Designing a nanobody against an ArsR family regulator

How does a binder cover greasy side chains while accommodating the hydroxyls and positive charges beside them? That is the problem at this site on a bacterial DNA-binding transcriptional regulator of the ArsR family, where leucine and phenylalanine sit among threonines, serines and arginines. All structures and binding outcomes here come from computation, and none has been measured.

Target sequence: MEKLDAIAALSALAQDTRLDIFRLLVEAGPDGLPAGRIGERLGLPLTTLSFHLNQLKQANLVSFRRESRSLIYSASYPTMKALMGYLSENCCEGDPAACGIGACDPALVPPGIDDETSSRPRVR

Starting nanobody: QVQLVETGGGLVQPGGSLRLSCTASGFTSSNSYMNWVRQAPGKGLEWLSGINLKNGKIYYVDSVKGRFTISRDNAKNTLYLQMNSLQPDDTAVYFCARNDYDEDDDYDYEWYWGQGTQVTVSS

The two are predicted to dock like this:
Amino acid sequence: MEKLDAIAALSALAQDTRLDIFRLLVEAGPDGLPAGRIGERLGLPLTTLSFHLNQLKQANLVSFRRESRSLIYSASYPTMKALMGYLSENCCEGDPAACGIGACDPALVPPGIDDETSSRPRVR
Amino acid sequence: QVQLVETGGGLVQPGGSLRLSCTASGFTSSNSYMNWVRQAPGKGLEWLSGINLKNGKIYYVDSVKGRFTISRDNAKNTLYLQMNSLQPDDTAVYFCARNDYDEDDDYDYEWYWGQGTQVTVSS
């Protein structure tokens, strides 16, 4: 991930509603949620939600797939992983344990690689 | 072809008022929202207000509630934004934007944009 890509992602997340949307999609997992379900969960008007989803998509933080007549939105786990990796790159002079940072991006979970959730499913 | 044209921007003193207009043409569906969005110099897009063209429901971002009023003239297919108590940080390009929806709420939300109109609030 390049510096400009990281700035774009951070800028898109630096907004109250977009942060809530992104966190909800991260919790939903790779299956994602249809836009109407997201709006229902967050109490958002559809036009406001659609605006924010478009901003997140332009920053590569979310993607969508078509299922029948629906668009299903999901968090981009590769982008999230790359951003976290960028922010923690070379942390503590290459010794993450010295700072209490357990997962600076080199740890991947081997089975069923879907390119997300690679190492730390602890947060619940 | 679809078209959105904003007018009514300009220079105004702090505390002043301005009314923006947006004329829409070429659209064939009423399952839509019309919106005002702004972009301050060097900043990202900020959604301000929207109106559902089918049921008339109106929405505002909290930062403009009580100062800005969205309205529509159905006969003229024109959207308005009345802006009162303007301050220097309201300086931006203001865009009219339209997004379509399906009544099932699961359809593609395509966005259409006008060219924008400049509003400058200068003390």

Numbering is sequential along each chain. Residues belong to the nanobody unless marked as the target's, and its binding loops are CDR1, CDR2 and CDR3. At the start, framework residues V37, L45, W47 and W113 gather around target F51. Each step applies swaps to the baseline, the best design so far.

Problem: N52 in CDR2 has no stable contact, and D106 in CDR3 grazes target R69 and L71. What does N52E/D106E do?

Solution: It is predicted to improve binding, and both swaps enter the baseline. E52 stays unengaged, while E106 forms a backbone-to-backbone hydrogen bond with target R69. Y107 now meets target G36, and D108 makes a salt bridge to target R66. CDR3 may be better seated, though neither swap is tested alone.

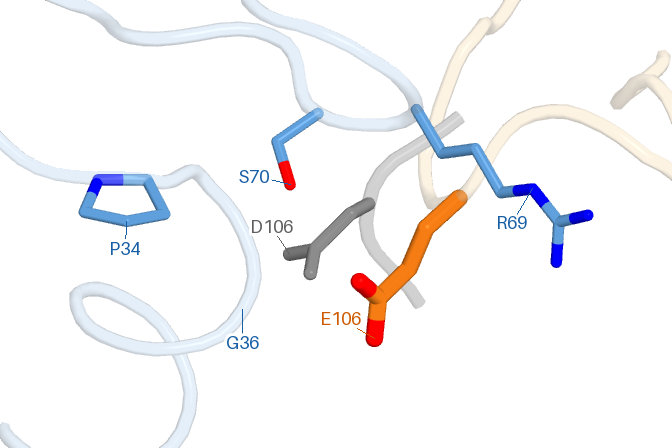
D106E is shown with the old side chain gray, the new one orange, and target P34, G36, R69 and S70 blue. Dashes in these pictures mark polar contacts in a single prediction; the discussion ignores those that don't recur across predictions.

Problem: Neither S32 in CDR1 nor L53 in CDR2 steadily touches the target. Does S32A/L53V matter?

Solution: Predicted binding is essentially unchanged, so the baseline stays. Both positions remain out of contact, which probably explains their tolerance, although Y107 leaves target A35 and G36.

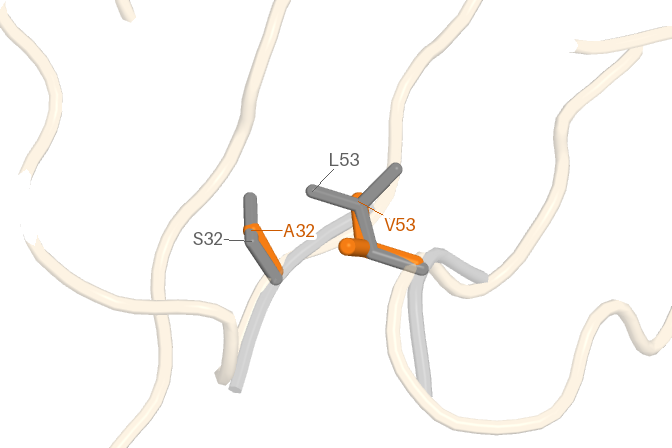
S32A/L53V is shown with no target residue near enough to draw.

Problem: In CDR1, Y33 rests on target L46 and T47, and N35 hydrogen-bonds to that threonine. Y109 in CDR3 lies against target S50. What follows from Y33F/N35L/Y109H?

Solution: This step is predicted to weaken binding greatly. F33 keeps its packing, but L35 meets target F51 instead and H109 only brushes target L71. Neither position 35 nor N99 still bonds to target T47, perhaps leaving its hydroxyl unsatisfied.

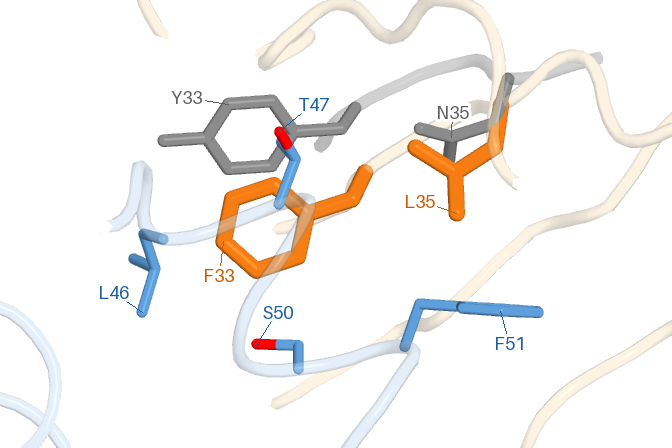
Y33F/N35L appears beside target L46, T47, S50 and F51.

Problem: D105 in CDR3 forms a salt bridge with target R66, and Y109 touches target S50. How does D105E/Y109L fare?

Solution: Modelled binding holds level, and the baseline is kept. E105 loses the bridge, which seems dispensable, while L109 maintains the packing without a ring.

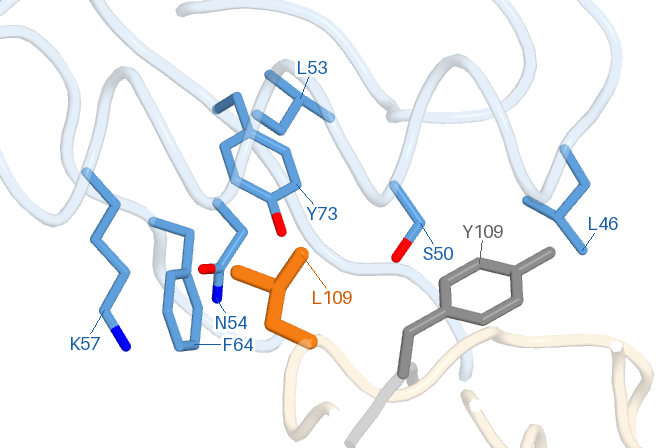
Y109L is drawn with target residues including L46, S50 and N54.

Problem: Y59 in CDR2 sits against target P45. In CDR3, D104 skims target R69 and D108 pairs with target R66. What about Y59H/D104G/D108Y?

Solution: Little change in binding is predicted, and nothing carries forward. H59 and G104 keep similar contacts, and Y108 trades the salt bridge for packing on target S50. N99 moves its hydrogen bond from target T47 to target S50. Gains may offset losses.

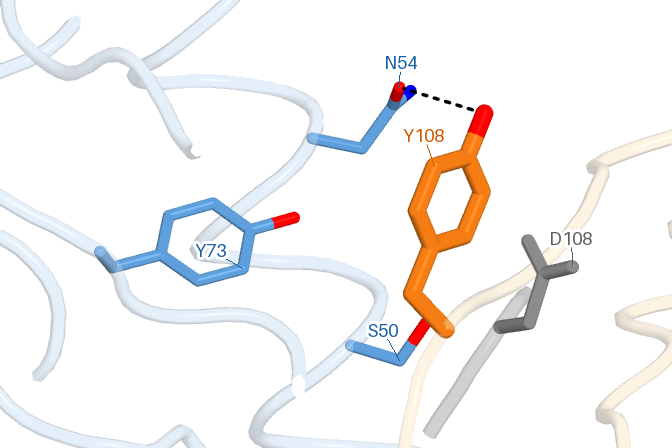
D108Y appears near target S50, N54 and Y73, with the old binder overlaid on the new pose.

Problem: Y33 covers target L46 and T47, while E106 bonds to the backbone of target R69. What does Y33K/E106Q bring?

Solution: The pair is predicted to impair binding severely. The nanobody adopts a different pose, with K33 disengaged and Q106 against target R69. A flexible, charged lysine probably replaces the ring's flat surface poorly.

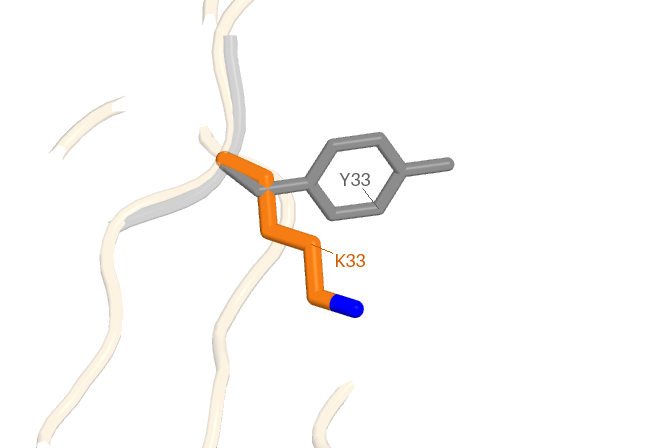
Y33K is shown with the old binder overlaid on the new pose and no target residue near enough to draw.

Problem: N35 bonds to target T47, while D104 grazes target R69 and E106 holds that arginine's backbone. How does N35T/D104Q/E106W compare?

Solution: It is predicted to weaken binding sharply. Q104 gains a hydrogen bond to target R69, but T35 disengages, W106 merely skims target L71, and N99 and D108 lose their polar links. The cost could arise in either loop.

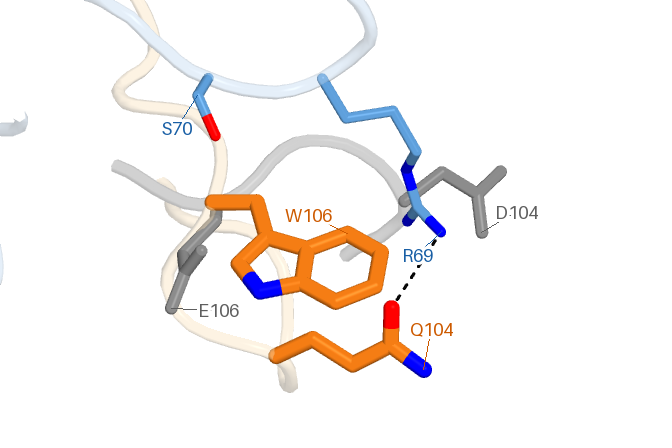
D104Q/E106W is drawn beside target R69 and S70.

Problem: D104 brushes target R69, and D105 pairs with target R66. W111 in CDR3 hydrogen-bonds to target S50 and covers target S50, F51 and N54. What happens with D104E/D105L/W111F?

Solution: Together they are predicted to impair binding greatly. E104 and L105 make only glancing contacts. F111 covers the same residues but lacks tryptophan's NH donor, and L45 leaves target F51. Since D105's bridge was lost harmlessly before, the ring change is the likelier cause.

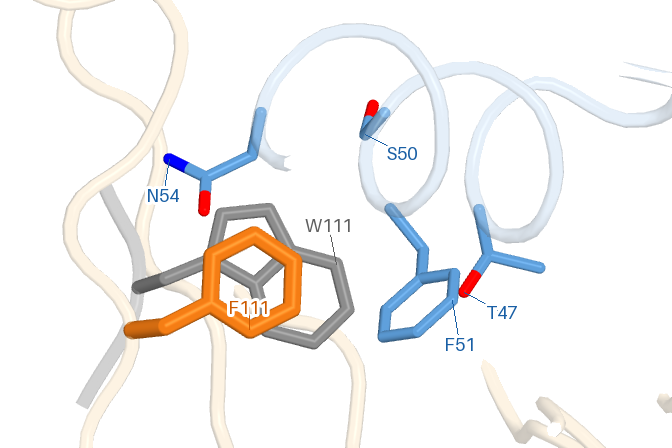
W111F appears with target T47, S50, F51 and N54.

Problem: N35 bonds to target T47, and E106 to target R69. What is the effect of N35Y/E106D?

Solution: The step is predicted to weaken binding markedly. Y35 reaches target F51 and the backbone of target T47, while D106 packs against target R69 without the backbone bond. L45 and N99 lose contacts, suggesting that the bulky ring disturbs its neighbours.

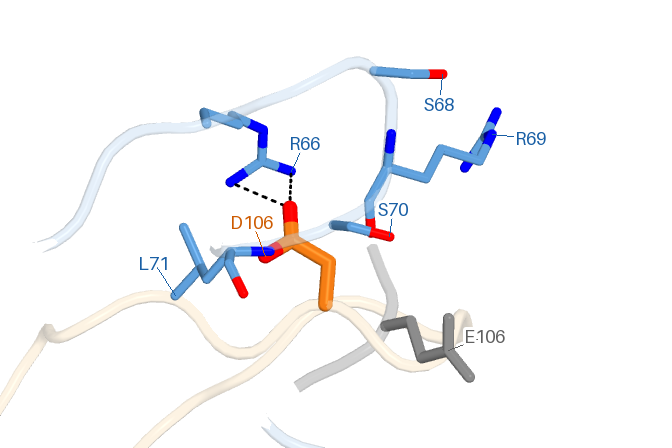
E106D is shown among target R66, S68, R69, S70 and L71.

Problem: Y33 lies on target L46 and T47, and Y109 on target S50. Where does Y33T/Y109A lead?

Solution: Removing both rings is predicted to impair binding heavily. T33 hydrogen-bonds to target T47 but misses target L46, and A109 makes only faint contacts. The new bond probably cannot repay the lost packing.

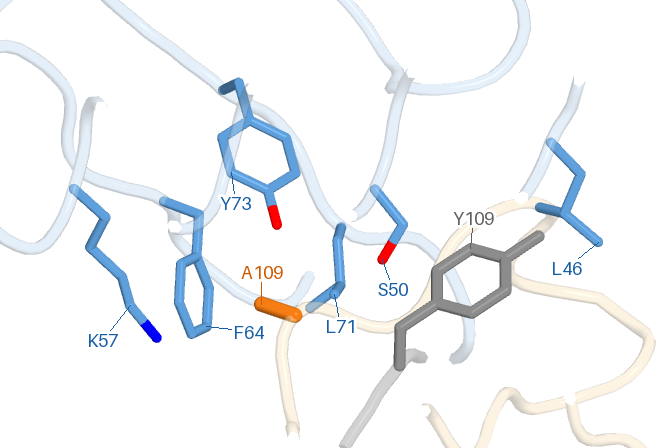
Y109A is drawn with target residues including L46, S50 and L71.

Problem: E106 bonds to target R69, and its CDR3 neighbour Y107 rests on target A35, G36 and L46. What does E106D/Y107E change?

Solution: It is predicted to weaken binding. Both new residues barely reach the target, and D108 loses its salt bridge. Glutamate likely suits the tyrosine's nonpolar patch poorly.

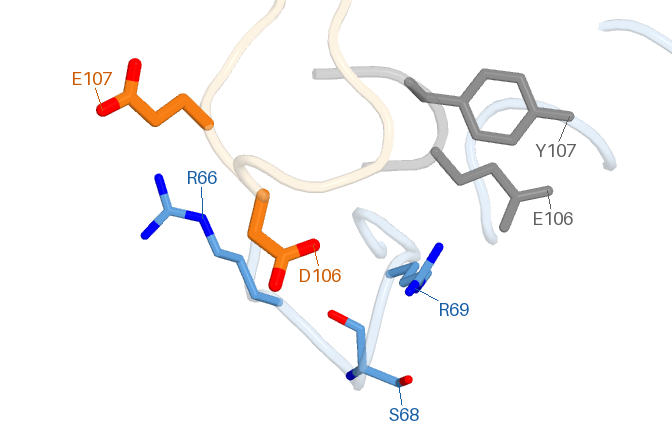
E106D/Y107E appears near target R66, S68 and R69, with the old binder overlaid on the new pose.

Problem: E106 holds the backbone of target R69, and D108 pairs with target R66. How about E106D/D108N?

Solution: Expected binding is about the same, leaving the baseline in place. D106 keeps the backbone bond and meets target S70. Neutral N108 loses the salt bridge, which apparently contributes little.

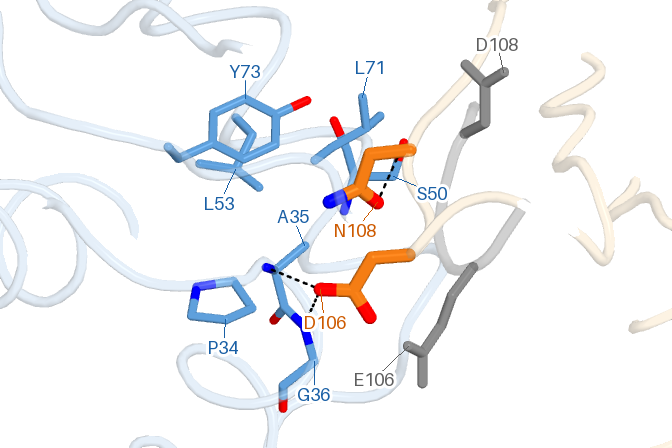
E106D/D108N is shown with target residues including G36, S50 and L71.

Problem: Y33 spans target L46 and T47, while D104 grazes target R69. What comes of Y33N/D104E?

Solution: These swaps are predicted to impair binding strongly. E104 behaves much as before, but N33 loses target L46, again suggesting that this leucine needs a broad covering surface.

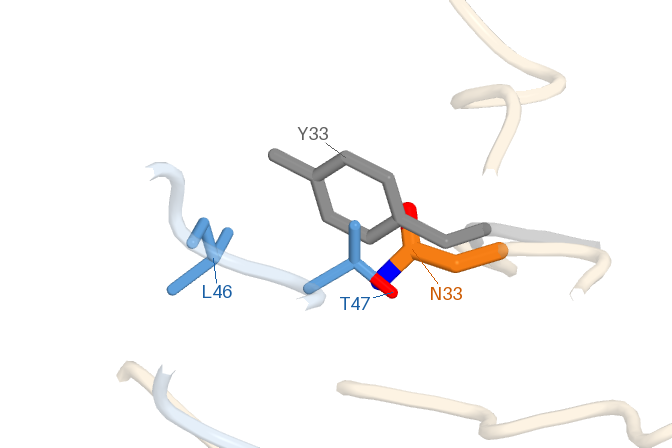
Y33N appears beside target L46 and T47.

Problem: E106 bonds to target R69, and W111 lies across target S50, F51 and N54. How does E106Y/W111L do?

Solution: It is predicted to weaken binding drastically. No reliable pose emerges, so contacts cannot explain the result.

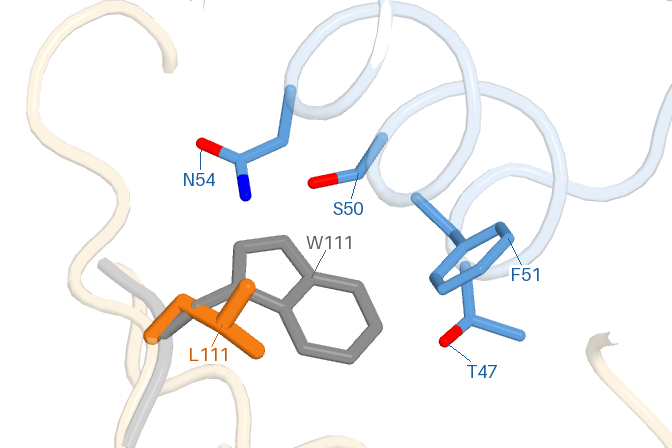
W111L is overlaid on the baseline's pose, near target T47, S50, F51 and N54.

Problem: N35 bonds to target T47, and D104 skims target R69. What does N35G/D104G do?

Solution: The glycines are predicted to impair binding severely. The pose shifts, and G35 disengages while the G104 backbone bonds to target R69. D104G was tolerated earlier, so suspicion falls on losing N35's amide.

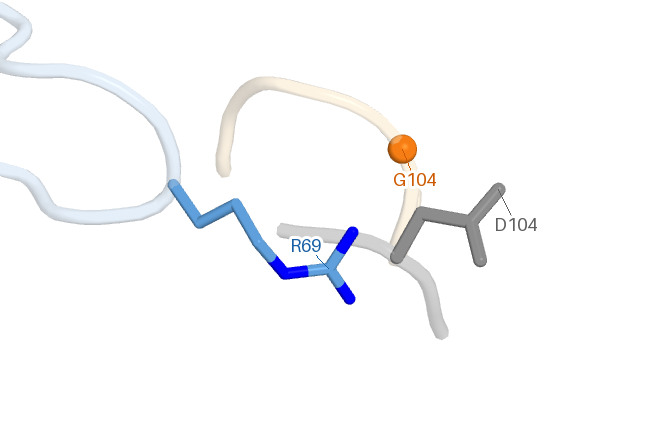
D104G is drawn beside target R69.

Problem: E106 bonds to target R69, Y109 touches target S50, and W111 hydrogen-bonds to that serine. What follows from E106Q/Y109E/W111Y?

Solution: This combination is predicted to weaken binding greatly. In a shifted pose, Q106 and E109 hardly touch the target, and Y111 packs without the hydrogen bond. Tyrosine's hydroxyl may be badly placed to replace tryptophan's NH, though any of the swaps could contribute.

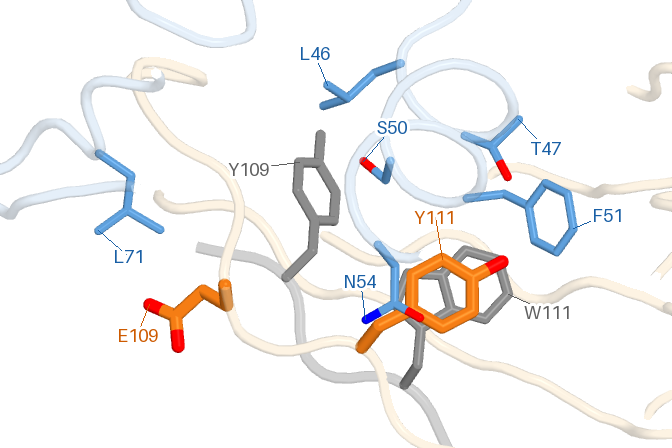
Y109E/W111Y appears with target residues including S50, F51, N54 and L71.

Problem: N99 in CDR3 hydrogen-bonds to target T47, D104 brushes target R69, and Y109 rests on target S50. How does N99L/D104Y/Y109L fare?

Solution: It is predicted to strengthen binding greatly and becomes the baseline. L99 packs against target L46 and T47, while Y104 and L109 touch only lightly. Y101 joins in at target L46, E106 adds contacts with target G36 and S70, and Y107 moves to target R66, R69 and L71. Better burial of target L46, with N35 still satisfying the nearby threonine, is a plausible reason, but no swap is isolated.

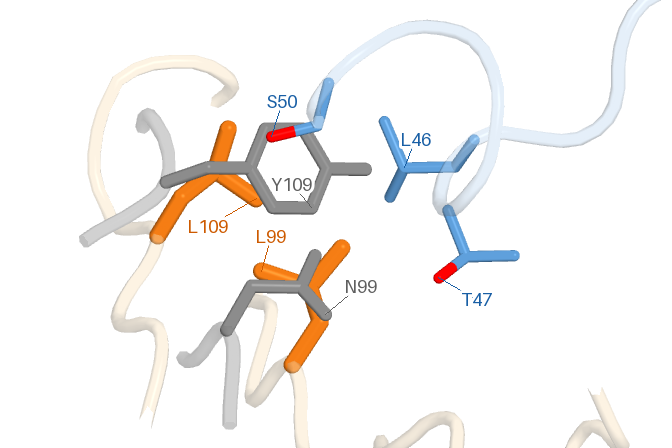
N99L/Y109L is shown with target L46, T47 and S50.

The best design overall carries N52E/N99L/D104Y/D106E/Y109L, a set predicted to improve binding greatly over the start.

Final sequence: QVQLVETGGGLVQPGGSLRLSCTASGFTSSNSYMNWVRQAPGKGLEWLSGIELKNGKIYYVDSVKGRFTISRDNAKNTLYLQMNSLQPDDTAVYFCARLDYDEYDEYDLEWYWGQGTQVTVSS

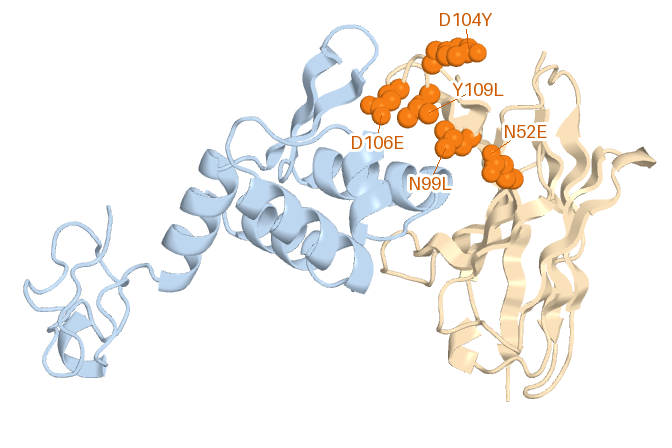
The whole final complex shows the target in pale blue and the binder in pale orange, with side chains that differ from the start as orange spheres.

For this target, the predictions favor nonpolar cover with well-placed hydrogen bonds. Keep V37, L45, W47 and W113 around target F51, and tryptophan at 111 to pack there while bonding to target S50. Cover target L46 with aromatic Y33, supported by L99 and Y101, and retain asparagine at 35 for target T47. At the target's R69 loop, the favored design uses acidic E106 and its backbone bond, with aromatic Y107 alongside. Individual salt bridges to target R66 appear optional. Because the swaps come in groups, the cautions are inferences: avoid small or charged residues at 33, replacements for N35 or W111, and an acid at 107.